# A Minibinder for a tRNA Deaminase

How do you cover a greasy patch of protein without stranding the polar groups in and around it? Burying nonpolar side chains is rewarding, but every polar group taken away from water needs a new partner. That is the problem posed by our site, a set of helices and loops on the tRNA(adenine(34)) deaminase from Dependentiae bacterium. All effects on binding here are estimated from modeled structures, and none has been tested by experiment.

The target sequence: MGAQKSDNFFMQQALKEAEKAALKNEVPVGAVVVNESGDILGRSYNQTIKKNSPLGHAEIVAISKAAHALNDWRLDGCTLYVTLEPCALCMQLIIMSRITRVVYGAVSPLFGYSRDKHCIFDLSRMPLVVEKGIEAEAAQTLLKQFFTKKRSQVHGTKKITKSRARKDQKKIVGA

Our starting binder, 65 residues long: NDDEEEIEEILKKAKKLAKEFKKKLKKKYGSDIEIVGFVFVYYRDEKKFYFLFMLKNGKIFFFTQ

Predicted starting complex, target first:
Amino acid sequence: MGAQKSDNFFMQQALKEAEKAALKNEVPVGAVVVNESGDILGRSYNQTIKKNSPLGHAEIVAISKAAHALNDWRLDGCTLYVTLEPCALCMQLIIMSRITRVVYGAVSPLFGYSRDKHCIFDLSRMPLVVEKGIEAEAAQTLLKQFFTKKRSQVHGTKKITKSRARKDQKKIVGA
Amino acid sequence: NDDEEEIEEILKKAKKLAKEFKKKLKKKYGSDIEIVGFVFVYYRDEKKFYFLFMLKNGKIFFFTQ
């Protein structure tokens, strides 16, 4: 009856959130949580600098908003769309929330969950479908443009921003 | 073997820390809050634990040590 929306559609909604983060000088990561009916239950962008906390991760905020909207931590049947590969801690939260499917865009080679040989968690009991690479080029381009802009600013200004960027990346990994 | 022993030691430490963090949450927000559970990671190069705790209503708390 109504047209079903695609993974590309919802990832583009997550990318719109990521652009909001970039405008606020945050690493441009966005996330949306979608139920089986195609309703967006929660959406957010990265706010780790503003919140001074990994709780500002886009996927964590989006999950919390969706759970709050339902007044229930259980997100059975939901899909999380996130523009950047989640870190190990965020993947465990996704599983605890009973999200059944995660779709991500760009790979995070330094901080993604796929580098799990540096941390300890139990992956053998993950009833989770993971789809990667949806809108990956758009997500990667947004990240590259953000960090390219940061390098240009360092070239023409004080180096305070470089030190801050390192702290923010560490907080993202720590989440 | 040595890897297995290290993992068990880390899990034991995580359990102890989670108990302490749960106590802190109940002290700050009341003993009747409903903590659904927690997740954690340990990073060997930092020697640091990172925890997320979730409440039944979806509120999430972060701790590190």

The binder lays three strands across the site, with a helix reaching the target's Ile120. A script chooses the substitutions, and we compare each mutant with the parent sequence, meaning the best design so far.

## The first strand and its neighboring loops

We begin with F40I and N57A, and the predicted effect is strongly negative. On the first strand, binder Phe40 makes a backbone hydrogen bond to target Gln92; Ile40 loses it and only grazes Ile120. Loop position 57 lightly touches the target's Ala67, His68 and Asn71 either way. Elsewhere, binder Tyr50 and Phe62 reach target Leu89, while binder Leu52 and Ile60 leave the target's Ile60. The sheet may have shifted, but we cannot say which substitution is responsible.

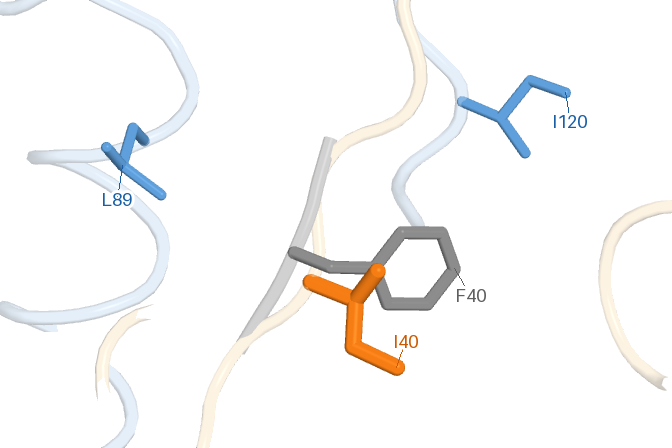
F40I near target Leu89 and Ile120, with the old side chain in gray, the new one in orange and target residues in blue. The close-ups each come from a single predicted structure, whose polar contacts are dashed; the text goes by what most predictions agree on, which may be fewer bonds.

Next is Y42T, which is computed to be neutral. Binder Tyr42 only brushes the target loop from His118 to Ile120, whereas the smaller threonine settles against Ile120. Binder Phe40 and Tyr43 gain contacts with that loop, and Ile7 loses its own. The ring at 42 seems dispensable, but the parent sequence stays.

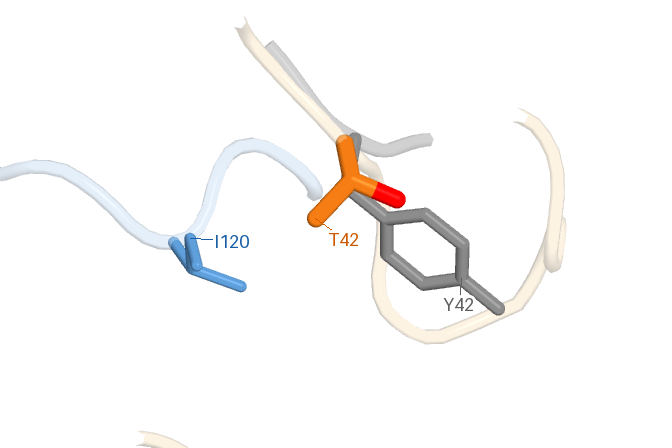
Y42T beside target Ile120.

V36Y together with K56V is computed to be highly unfavorable. In the parent sequence, binder Val36 and Lys56 both rest against target Trp73, and Lys56 shares a backbone hydrogen bond with it. The mutant cannot be placed reliably, so we have no new contacts to read. A bulky tyrosine might crowd the tryptophan, or a branched valine might distort the loop.

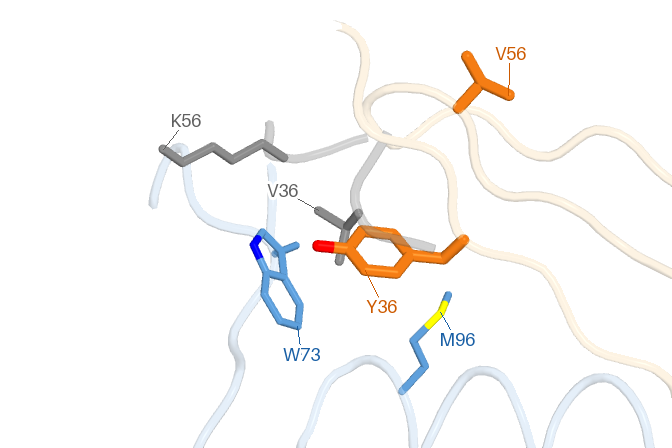
V36Y and K56V laid onto the parent's pose, with target Trp73 and Met96.

## The second and third strands

With L25I and F62Y, the prediction hardly moves. Binder position 25 lies in the helix and makes no lasting contact with the target in either form. On the third strand, Tyr62 covers target Pro54 and Leu55 just as phenylalanine does. Small gains and losses elsewhere, including a new backbone hydrogen bond from binder Tyr42 to target Ile120, bring no net benefit.

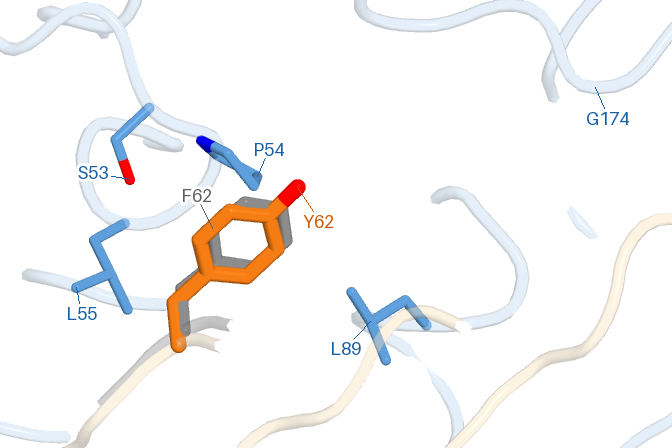
F62Y with target Ser53, Pro54, Leu55 and Leu89.

Pair F62Y with L55V instead, and the predicted effect is again neutral. The binder's residue 55, on the second strand, skims target Trp73 whether it is leucine or valine. Tyr62 keeps the same partners, so its added hydroxyl appears to be tolerated.

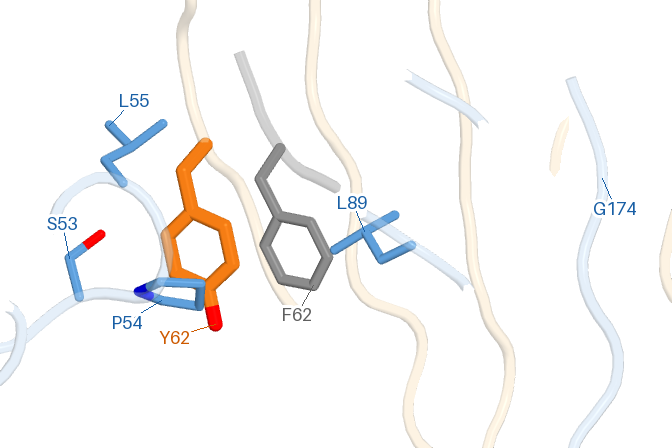
F62Y, from the mutant that also carries L55V, near target Pro54 and Leu55.

What about I60V with F62L? The computed effect is negligible. The binder's Ile60 lies against target Leu55, Ile60, Ser64 and Leu93, and the shorter valine keeps only the leucines. Leu62 still covers Pro54 and Leu55, so an aromatic ring seems optional there. Across the sheet, binder Val41 and Tyr42 engage target Phe121 and Ile120, perhaps offsetting the lost packing.

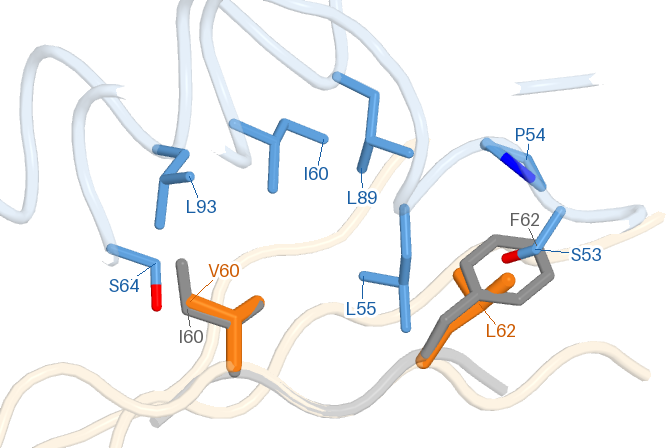
I60V and F62L facing target Pro54, Leu55, Ile60, Ser64 and Leu93.

L55I, on its own, has a large negative predicted effect. The binder's Leu55 has only a glancing contact with target Trp73, yet its isomer leaves the complex without a trustworthy model. The contacts do not explain this. Nor can we simply blame branching next to the backbone, because valine shares that feature and is tolerated.

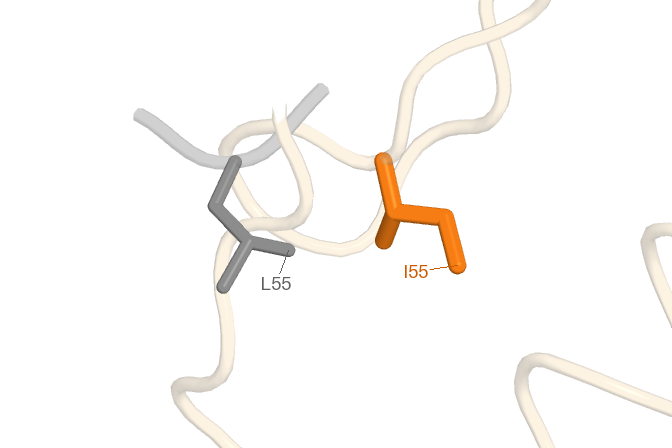
L55I laid onto the parent's pose, with no target residue close enough to draw.

## Around the target's His68 and Trp73

The combination of V36A and K59T is computed to be favorable. Binder Ala36 still touches target Trp73 despite its smaller size. On the third strand, Lys59 only grazes target Ser64, whereas Thr59 hydrogen-bonds to His68. Threonine suits a strand and holds its hydroxyl close to the backbone, so it plausibly offers a better-positioned partner than a flexible lysine. The two substitutions share the credit, and both go into the new parent sequence.

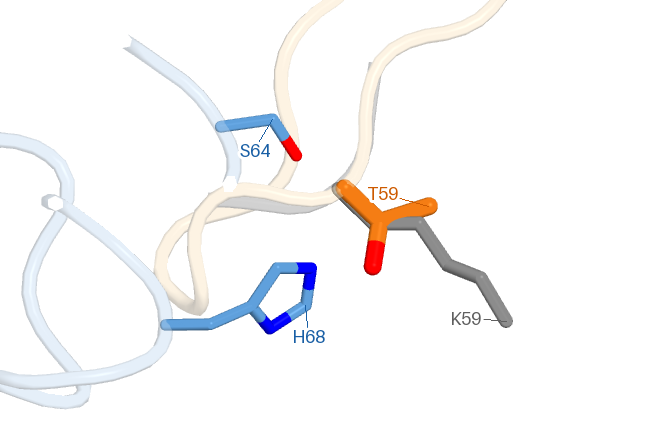
K59T with target Ser64 and His68.

On that background, L52I with N57D has a negative predicted effect. Binder Leu52, on the second strand, reaches target Ile60, Leu89 and Leu93. Isoleucine misses Ile60, and the binder's own Ile60 slips off Leu93. Position 57 now has a backbone hydrogen bond to target His68, which aspartate preserves. Looser packing could account for the loss, though so could the new charge.

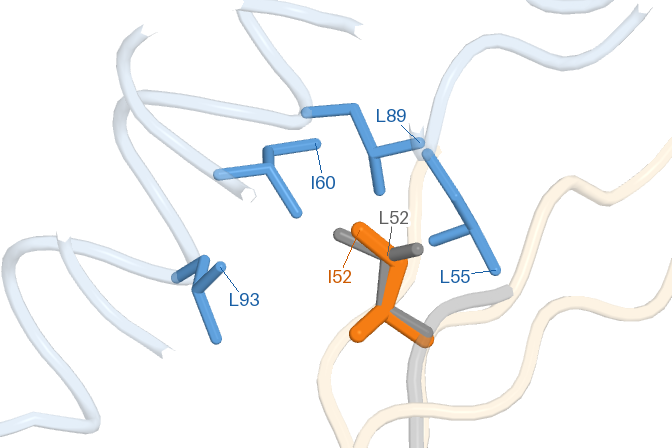
L52I among target Leu55, Ile60, Leu89 and Leu93.

G37E and M54L together are also computed to be unfavorable. Binder Gly37 hardly meets target Met96, while glutamate presses against both Met96 and Trp73. Binder Met54 spans those same residues, but leucine reaches only Trp73. New contact need not help: a carboxylate is probably costly beside these nonpolar groups, and leucine lacks methionine's flexible reach.

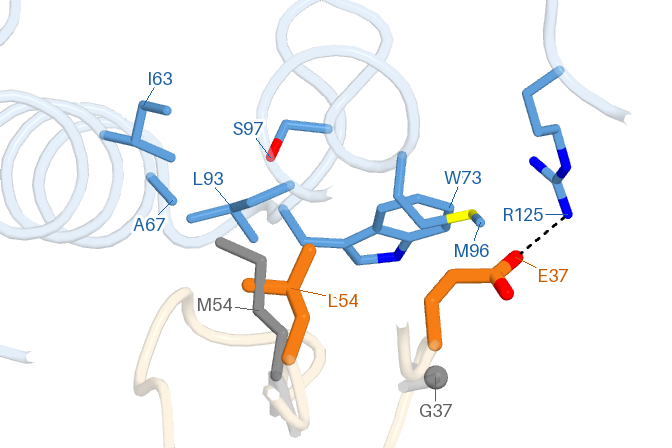
M54L and G37E near target Trp73, Leu93, Met96 and Ser97.

## The sheet from the target's Asp116 to His68

Now take V41Y, whose predicted effect is positive. Binder Val41, on the first strand, sits against target Ala88, Leu89 and Cys119. Tyrosine keeps those partners, extends to Asp116 and His118, and hydrogen-bonds to Asp116. Binder Leu11 and Phe40 also gain packing against target Phe121 and Ile120, although binder Ile60 loses Leu93. The likely advantage is a ring that covers nonpolar surface while delivering a hydroxyl to the carboxylate beyond it. This single substitution joins the parent sequence.

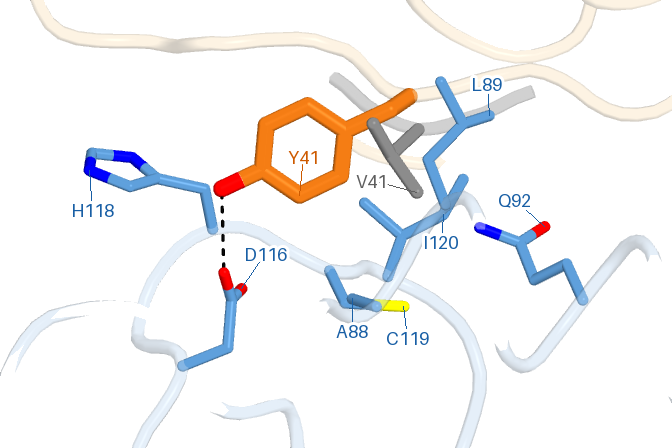
V41Y with target Ala88, Leu89, Asp116, His118 and Cys119.

For Y41R with L55F, the prediction is sharply negative. Binder Arg41 keeps the nonpolar partners, forms a salt bridge with target Asp116 and hydrogen-bonds to the backbone of His118. Binder Glu46 even pairs with target Lys170. But the packing of positions 41 and 43 against His118 goes, as does the hydrogen bond from binder Arg44 to the backbone of target Lys117. Salt bridges may not repay those losses. Phe55 remains marginal at Trp73, though L55I warns us against assuming it is harmless.

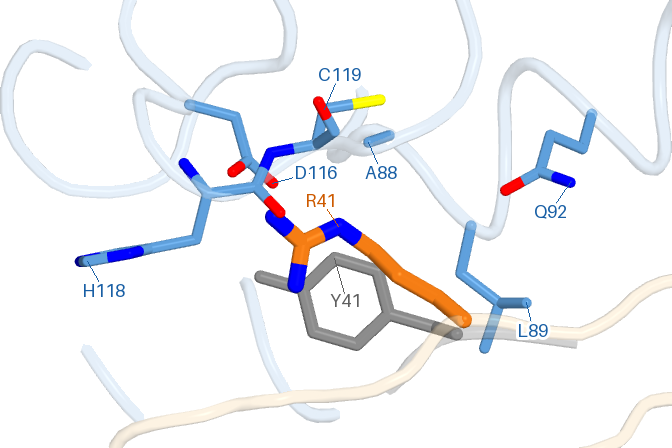
Y41R with target Ala88, Leu89, Asp116 and His118.

N57L alone is computed to be very unfavorable. Binder Asn57 sits in the loop between the second and third strands, its backbone bonded to target His68, and with leucine no dependable arrangement emerges. Asparagine readily adopts turn geometries that leucine dislikes, so the loop's shape may be at stake. That would also fit the milder loss in the mutant containing aspartate.

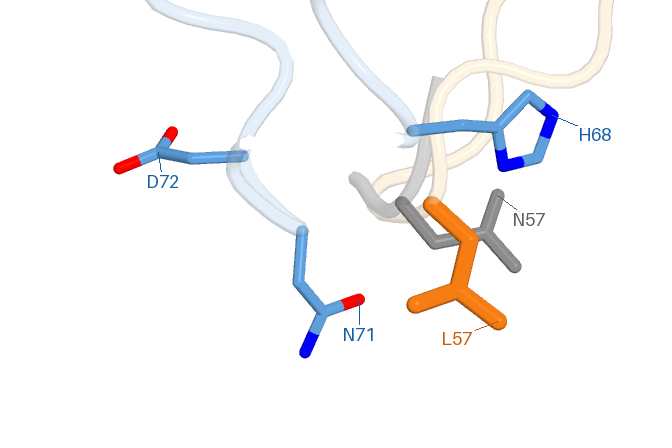
N57L laid onto the parent's pose, near target His68, Asn71 and Asp72.

V39L plus Y41W gives a strongly negative predicted effect. Binder Val39 normally nestles against target Gln92, Leu93 and Met96, with Tyr41 farther along the strand. Both side chains grow, and the hydroxyl that meets Asp116 disappears. Crowding is plausible, but the mutant's placement is too uncertain to confirm it.

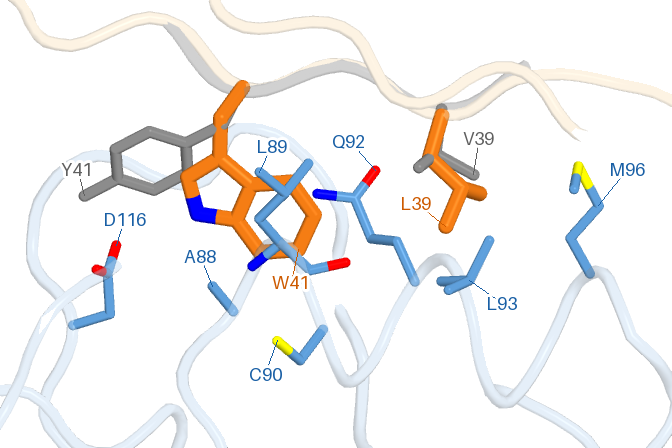
Y41W and V39L laid onto the parent's pose, with target Leu89, Gln92, Leu93, Met96 and Asp116.

Y41L with I60M is likewise computed to be highly unfavorable. Binder Leu41 retains target Ala88, Leu89 and Cys119 but loses Asp116 and His118, and the Arg44 bond to Lys117 goes too. Binder Met60 trades target Leu55 for Ile63 and Leu93, while binder Leu52 and Met54 gain neighbors. Extra packing at that end apparently cannot replace the hold on the Asp116 loop, though methionine may carry its own cost.

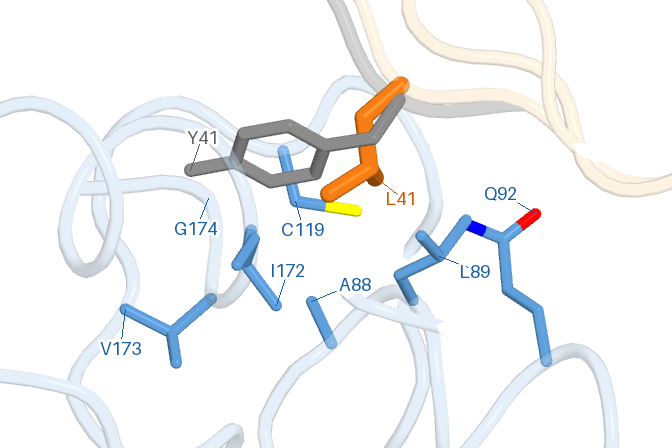
Y41L with target Ala88, Leu89, Gln92 and Cys119.

When we combine V39F and Y42F, the predicted effect is large and negative. Binder Phe39 touches target Gln92 and Met96 but loses Leu93, while position 42 only brushes His118 with either ring. Binder Ile60 regains Leu93, but Tyr41 leaves Leu89, and the helix residues Ile10 and Leu11 lose target Ile120 and Phe121. Since position 42 earlier tolerates threonine, the likelier culprit is a ring at 39 wedging the surfaces apart.

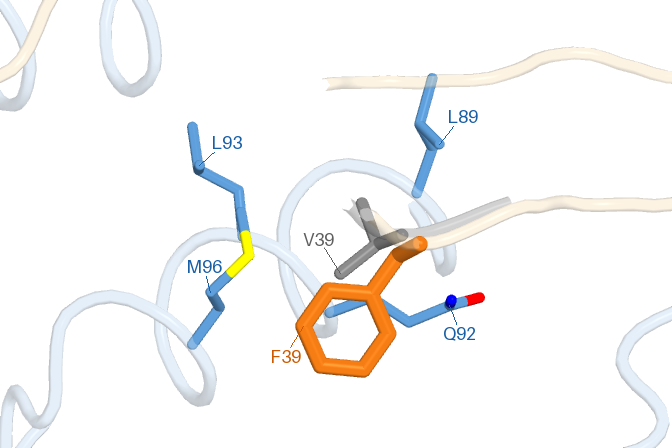
V39F against target Leu89, Gln92, Leu93 and Met96.

F62Y by itself is computed to make little difference. Either binder ring lies over target Pro54 and Leu55, and the hydroxyl finds no evident partner. We keep phenylalanine.

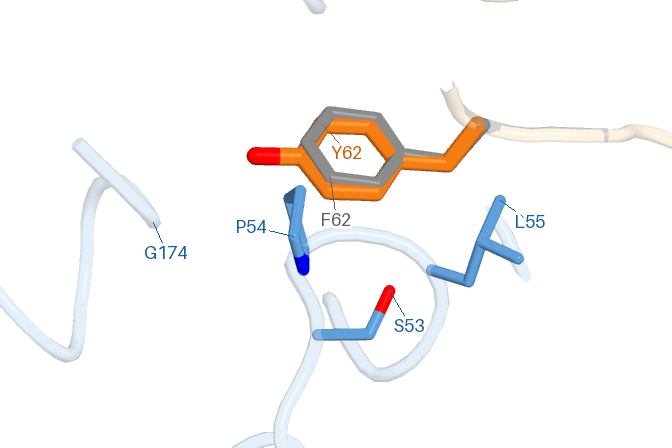
F62Y beside target Ser53, Pro54 and Leu55.

For Y41F with K56E, the computed effect is severely unfavorable. Phenylalanine removes the binder hydroxyl that bonds to target Asp116. Glutamate reverses the charge of binder Lys56, which lies on target Trp73, next to the acidic Asp72. Either could matter, and with no credible model of the complex we cannot separate them.

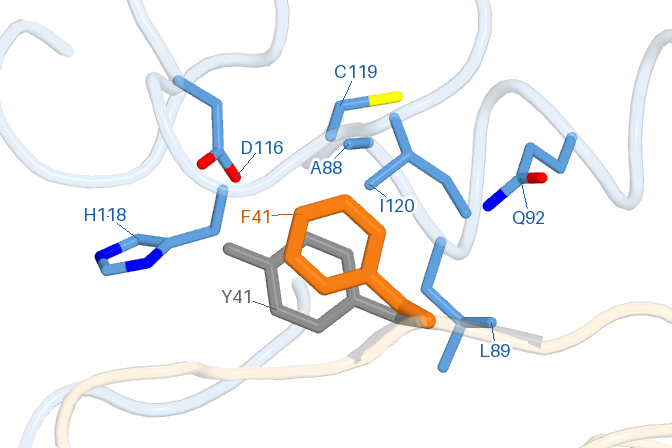
Y41F laid onto the parent's pose, with target Ala88, Leu89, Asp116 and His118.

## What the site asks of a binder

The best design carries V36A, V41Y and K59T. Its interface is modeled with confidence, and it is predicted to be far more favorable than the start.

Its sequence: NDDEEEIEEILKKAKKLAKEFKKKLKKKYGSDIEIAGFVFYYYRDEKKFYFLFMLKNGTIFFFTQ

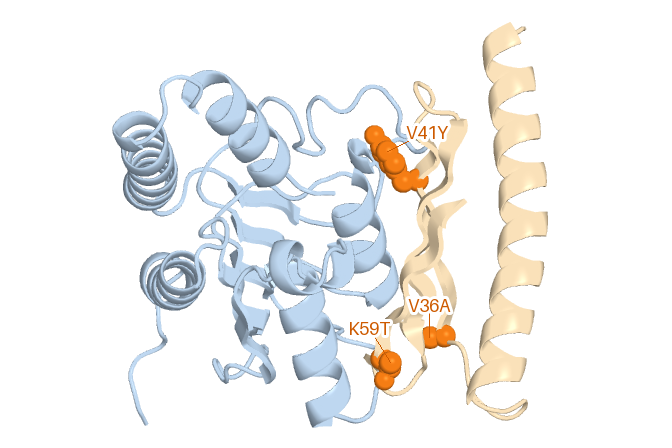
The whole complex, with the target in pale blue, the binder in pale orange and side chains that differ from the start as orange spheres.

The predictions favor a nonpolar sheet with well-placed hydrogen bonds around it. In the middle, binder Val39, Leu52, Met54 and Ile60 cover the target's helices, while Ile7, Ile10, Leu11 and Phe40 gather around target Ile120 and Phe121. Phe40 also makes the backbone bond to Gln92. The clearest preference is for tyrosine at binder position 41, with its ring against target Ala88, Leu89 and Cys119 and its hydroxyl at Asp116.

At the other end, the models favor small Ala36 beside target Trp73 together with Thr59 bonded to His68, a pair evaluated only jointly. They also favor keeping the binder's Lys56 and Asn57, whose backbones bond to Trp73 and His68. Position 62 accepts phenylalanine, tyrosine or leucine, and position 42 appears permissive.

The predictions argue against leucine at binder position 57 and isoleucine at 55. With less certainty, because these substitutions come in pairs, they discourage extra bulk at 36 or 39, a charge at 37, and any replacement of Tyr41, even one that offers a salt bridge.